The target was a bacterial DUF1284 domain-containing protein.

Target sequence: MIAIKPHHFVDILTALGEGHVEFQPHAYGHALHCVAEAILRDGNALLRMELGADDICQPCCHNLDGSCNDTIDTSFRPEAPKSKREWNLLIDRRWCERLGLAQDDCLTAREFCLRLRESSEDISDIYREMPRAGVLERQAKLQKGISLFLAKTAPVP

Starting minibinder sequence: GLLAQARVGEVFEAPAEFFALDDEPAPPGAVAHVEVREAEDPDFLIIRADGNKWLLPLDDSSRVARNVGRYYLEHVLAQR

All structures and binding effects described here are model predictions, and experiments might show something different.

The first candidate carried K53I, in the binder's fourth strand. Lys53 formed backbone hydrogen bonds with the target's Val21 and Glu22, rested against both, and made a salt bridge to Glu22. The change was predicted to be damaging, so the starting design remained the incumbent, the best design so far. No reliable binding arrangement emerged. Isoleucine suits strands, but it probably could not replace lysine's reach and charge.

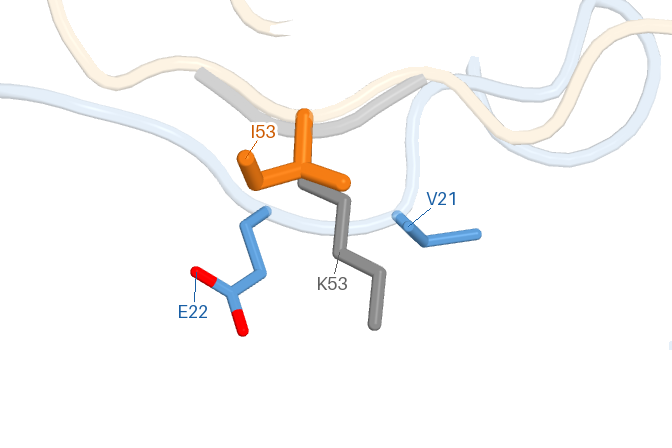
K53I beside the target's Val21 and Glu22, with the old side chain in gray, the new one in orange and target residues in blue. Throughout, dashed lines are the polar contacts of just the one model drawn; only those that persist from model to model count as bonds in the text.

On the same strand, W54F replaced a tryptophan that lay against the target's Glu18, Gly19 and His20. This candidate was a better predicted binder and became the incumbent. Phe54 still touched Gly19 and His20 but no longer Glu18. The binder's Asp22 gained a salt bridge to target Lys141, and its Arg63 replaced Arg66 as the partner of target Glu137. The smaller ring may have fitted this surface more comfortably.

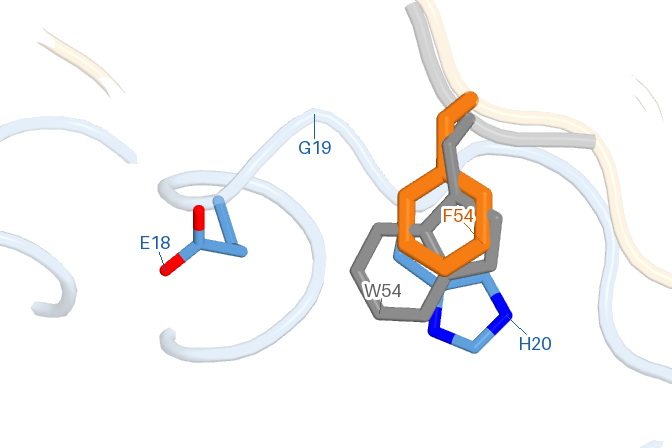
W54F with the target's Glu18, Gly19 and His20.

R63V, in the binder's helix, removed an arginine that paired with target Glu137 but also sat near the positive charge of target Lys141. It was predicted to be tolerated, with no clear gain, and was not kept. Val63 made a backbone hydrogen bond to target Glu18. Losing an attraction and a repulsion together may have left the balance unchanged.

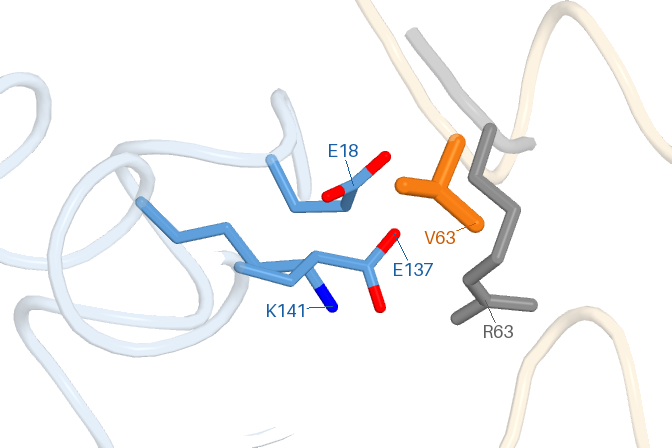
R63V with the target's Glu18, Glu137 and Lys141.

D50P altered the loop leading into the binder's fourth strand, where Asp50 only grazed target Gln24. The prediction was severely damaging, and the incumbent stood. The candidate could not be placed on the target with confidence. So faint a contact hardly explained the loss; more likely, proline's restricted backbone distorted the turn that positioned the strand.

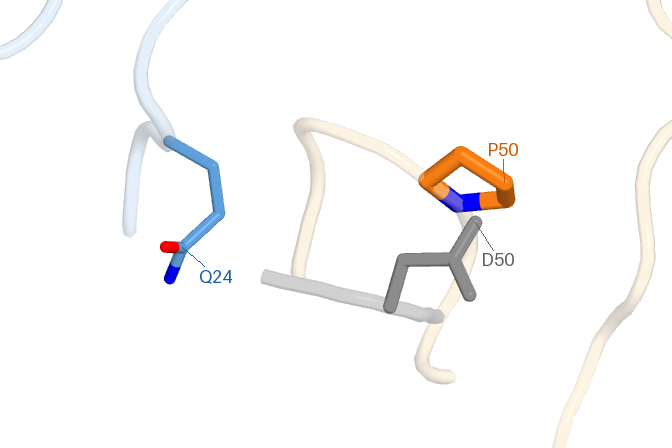
D50P near the target's Gln24.

L73V shortened a residue in the binder's helix that had no persistent contact with the target. Predicted binding was about the same, and the leucine was retained. Val73 also stayed clear of the interface. The binder's Glu24 gained packing against target His30, without evident benefit.

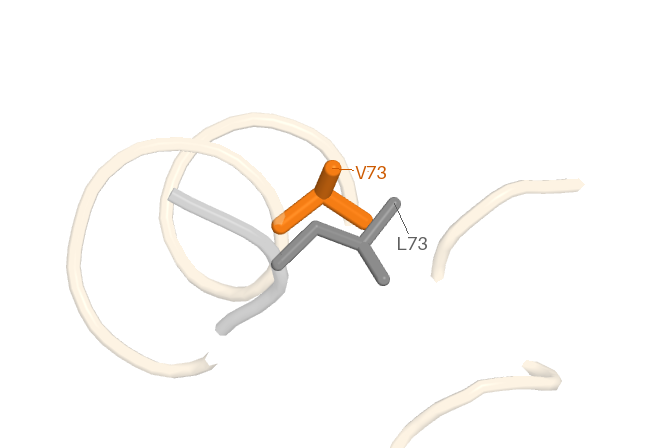
L73V, with no target residue close enough to be drawn.

K53Q returned to the binder lysine that lay along the target's Val21 and Glu22 and paired with the latter's charge. The result was a poorer predicted binder than the incumbent and was set aside. Gln53 preserved the backbone bonds and packing but lost the salt bridge, suggesting that the charge mattered in this design. The bridge from binder Arg63 to target Glu137 also disappeared.

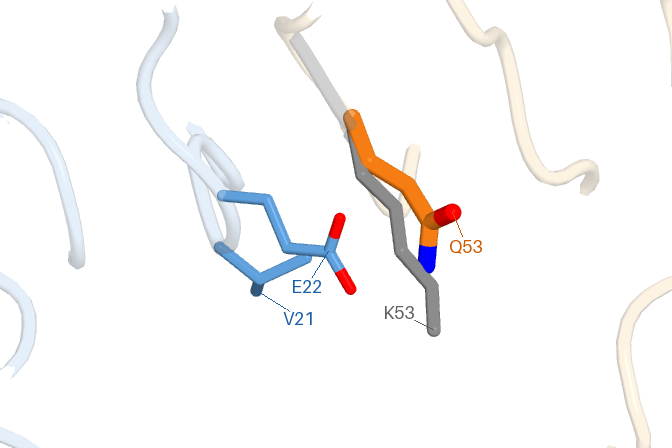
K53Q with the target's Val21 and Glu22.

A49F and K53M were made together. Ala49, in the binder's third strand, only brushed target Gln24, while Lys53 engaged the target's Val21 and Glu22. The pair was predicted to be highly damaging and was discarded. No dependable complex was obtained. The added ring may have crowded the strands, and methionine lacked lysine's charge, but the effects could not be separated.

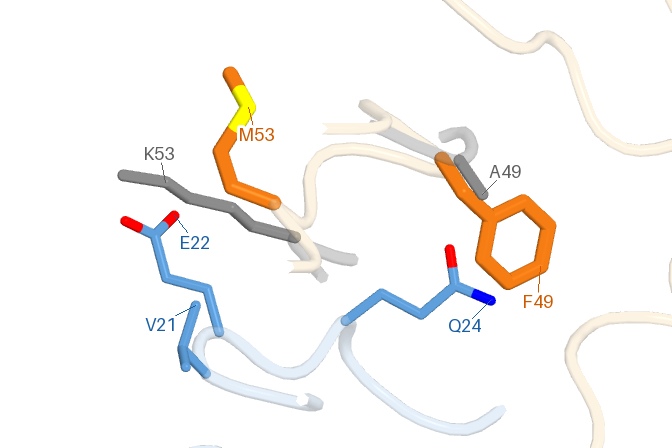
A49F and K53M laid onto the incumbent's pose, with the target's Val21, Glu22 and Gln24.

The next candidate combined the loop changes F18A and E24D. The binder's Phe18 had no steady partner on the target, whereas its Glu24 hydrogen-bonded to the target's His26 and His30. The combination was predicted to be advantageous, and both changes joined W54F in the incumbent. Asp24 kept those bonds, settled against both histidines and added a backbone hydrogen bond to His26. Binder Asp23 gained a salt bridge to target Arg77 and a backbone hydrogen bond to target Lys84, and escaped the like charge of target Asp11. Binder Asp22 switched from target Lys141 to Arg138, previously Asp23's partner. The shorter acid plausibly seated the whole loop better, although neither change was tested alone.

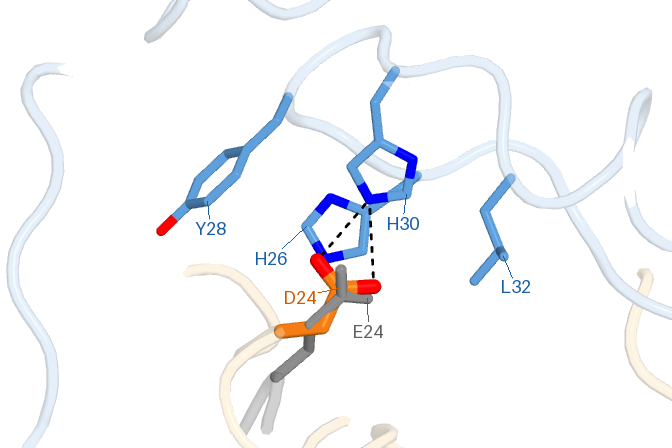
E24D with the target's His26, Tyr28, His30 and Leu32.

E35R reversed a charge in the binder's second strand, at a position with no lasting target contact. It gave a much poorer predicted binder and was dropped. No trustworthy bound arrangement was found. The contacts did not explain this, though a disturbance of the binder's own fold was possible.

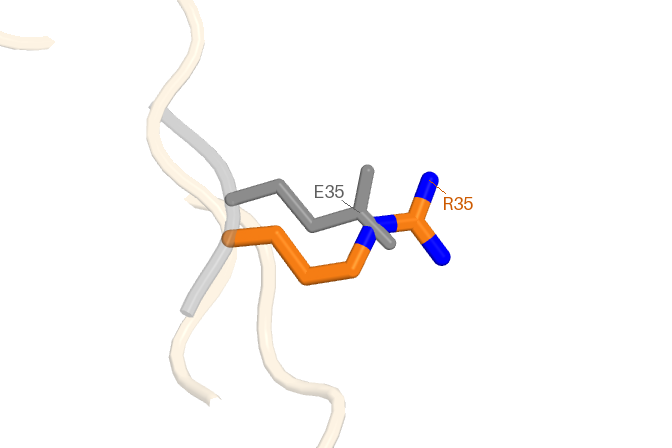
E35R laid onto the incumbent's pose, with no target residue near enough to be drawn.

L21T was paired with F54H. The binder's loop residue Leu21 lightly touched the target's Ala15, His20, Phe23 and Leu32, and its Phe54 covered the target's Gly19 and His20. Together the changes were predicted to be severely damaging, and neither was kept. The candidate's position on the target became uncertain. Both substitutions made a hydrophobic side chain more polar, so either might have made burial at the interface less favorable.

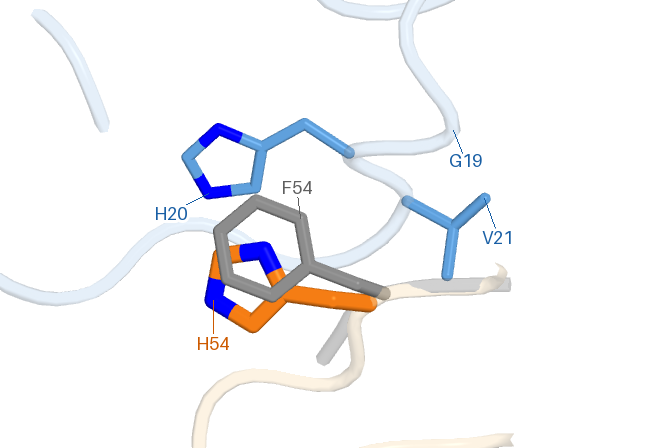
F54H laid onto the incumbent's pose, with the target's Gly19, His20 and Val21.

D24F put an aromatic ring in place of the binder aspartate that bonded to the target's His26 and His30. This was a poorer predicted binder, so Asp24 stayed. Phe24 lay against the target's His8, His30, Leu32 and Ile56, but the hydrogen bonds were gone. Binder Asp23 also lost target Arg77 and again approached target Asp11. The new packing apparently did not repay the loss of the polar network.

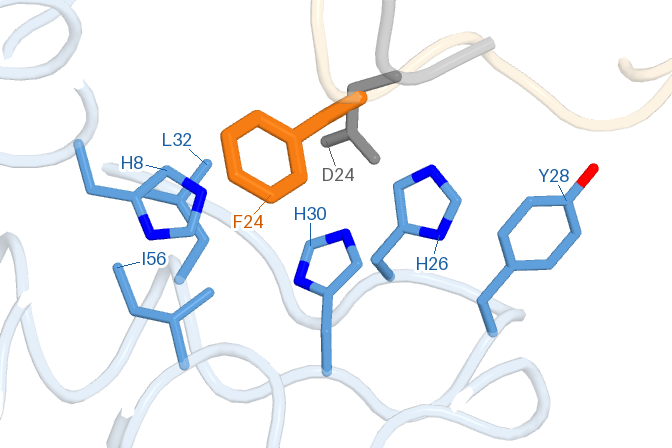
D24F with the target's His8, His26, Tyr28, His30, Leu32 and Ile56.

In the same binder loop, D22F replaced the aspartate that formed a salt bridge with target Arg138. The change was predicted to be strongly damaging and was not adopted. Phe22 touched the target's Thr14, Glu18, Glu137, Arg138 and Lys141, while binder Asp24 lost its backbone bond and packing with target His26. A hydrophobic ring probably suited this charged patch badly and pulled the loop out of position.

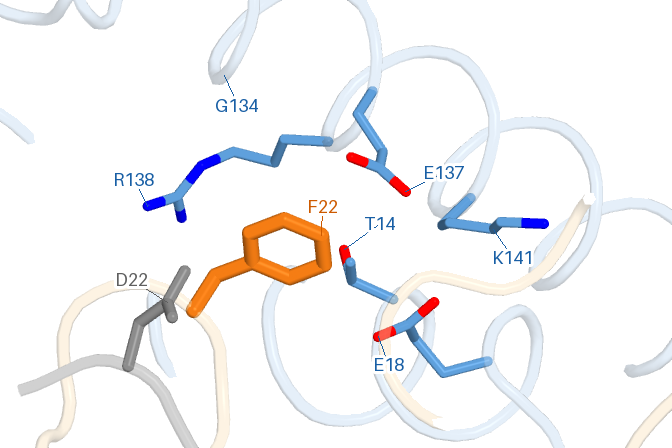
D22F with the target's Thr14, Glu18, Gly134, Glu137, Arg138 and Lys141.

L55Q changed a residue in the binder's fourth strand whose backbone bonded to that of target Gly19. It was predicted to be damaging, leaving the incumbent in place. Gln55 kept that bond and added contact with target Val21. However, the binder's acidic loop lost its salt bridges to the target's Arg138 and Arg77, so the cost may have been indirect.

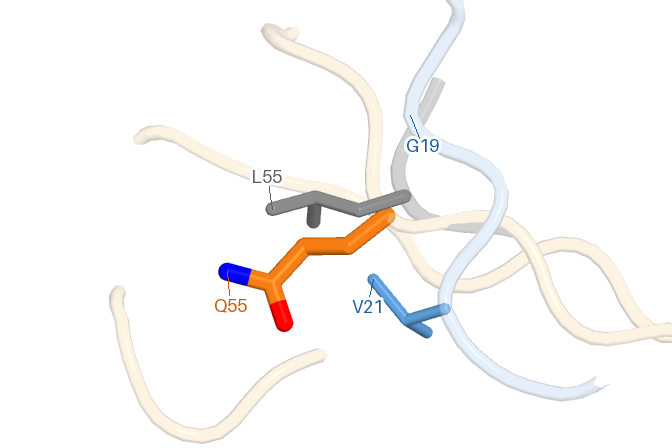
L55Q with the target's Gly19 and Val21.

A6V enlarged a loop residue near the binder's amino terminus that had no regular contact with the target. The candidate was a better predicted binder and took over as incumbent. Val6 made no steady target contact either, and the interface contacts offered no explanation for the gain.

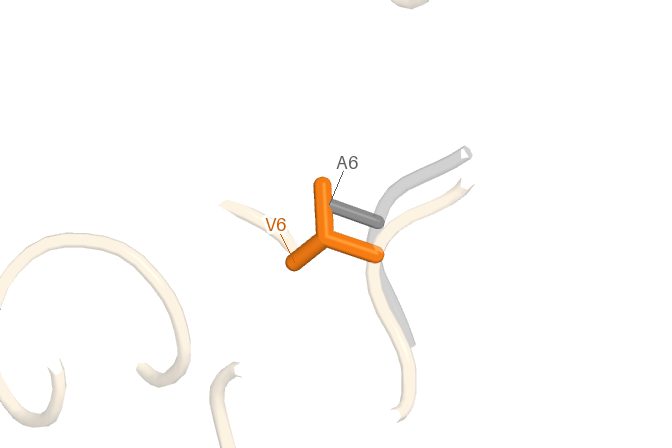
A6V, with no target residue close enough to be shown.

D22F was then combined with R48K, in the binder's third strand. Asp22 had formed a salt bridge with target Arg138, and Arg48 with target Glu22. A far poorer predicted binder resulted, and it was rejected. Phe22 rested on target Thr14, Lys48 found no stable partner, and binder Asp24 lost its hydrogen bonds to target His26. Because D22F alone had already been highly damaging in the predictions, the cost of R48K remained unclear.

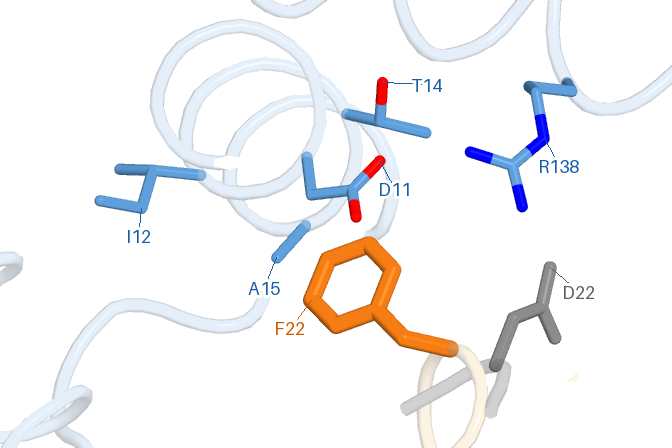
D22F with the target's Asp11, Ile12, Thr14, Ala15 and Arg138.

K53A cut back the binder lysine that, in this incumbent, made backbone bonds and packing contacts with the target's Val21 and Glu22 but no longer showed a salt bridge. The change was predicted to be very damaging, and lysine was retained. Ala53 kept the backbone bonds and touched Glu22, but lost the packing against Val21. This suggested that lysine's length mattered as well as its charge.

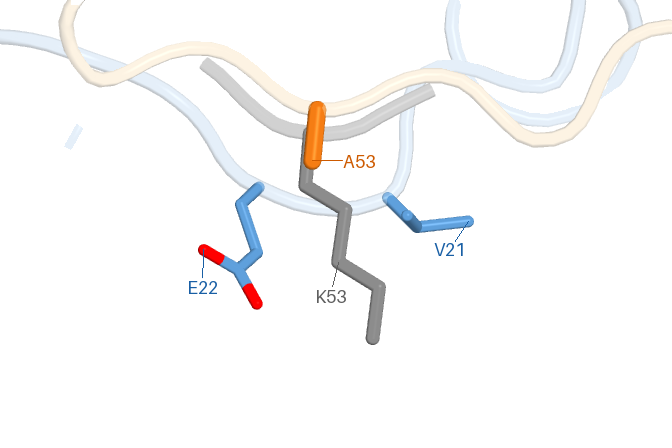
K53A with the target's Val21 and Glu22.

D22N and F54Y altered the binder aspartate paired with target Arg138 and the ring lying on the target's Gly19 and His20. This candidate was a much poorer predicted binder and did not displace the incumbent. Tyr54 preserved the ring's contacts, but Asn22 merely skimmed target Met130. Binder Asp23 took over Arg138, and binder Asp24 let go of target His26. The contacts pointed toward the lost charge, although a cost from tyrosine's hydroxyl could not be excluded.

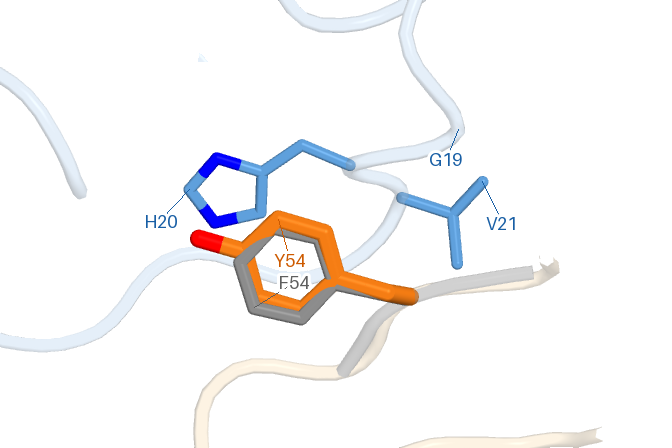
F54Y with the target's Gly19, His20 and Val21.

The best design overall carried A6V, F18A, E24D and W54F. It was a far better predicted binder than the starting design, and its interface was modelled with confidence.

Final sequence: GLLAQVRVGEVFEAPAEAFALDDDPAPPGAVAHVEVREAEDPDFLIIRADGNKFLLPLDDSSRVARNVGRYYLEHVLAQR

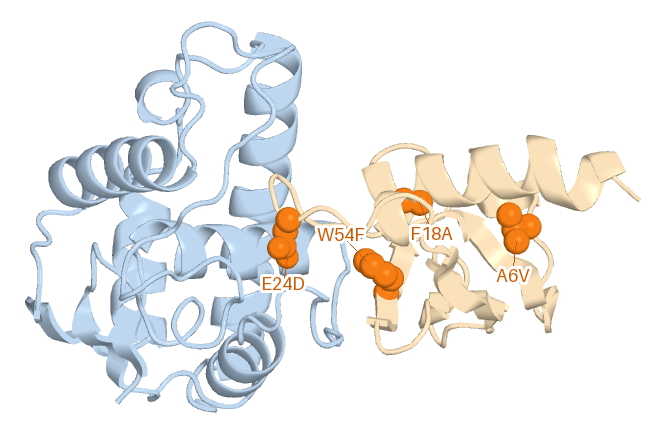
The whole final complex, with the target in pale blue, the binder in pale orange and side chains that differ from the start as orange spheres.

The predictions favored a binder that paired a strand with the target's loop from Gly19 to Gln24. Binder positions 53 and 55 supplied the backbone pairing, while Gly51 and Asn52 bonded to target Gln24, and Asn52 also to target His20. Among the side chains tried, the preference was for a long, positive lysine at 53, phenylalanine over tryptophan at 54, and leucine over glutamine at 55. Alongside, binder Arg48 paired with target Glu22, binder residues 62 to 64 hydrogen-bonded to target Glu18, and binder Arg66 met target Glu137. Position 63 tolerated valine.

The predictions also favored short acidic side chains in the binder's loop: Asp22 for target Arg138, Asp23 for target Arg77, and Asp24 for the target's His26 and His30. They argued against trading these polar contacts for aromatic bulk, replacing the binder's Lys53, or putting proline at its position 50. Binder positions without steady target contact mattered too, with valine preferred to alanine at 6 and arginine best avoided at 35.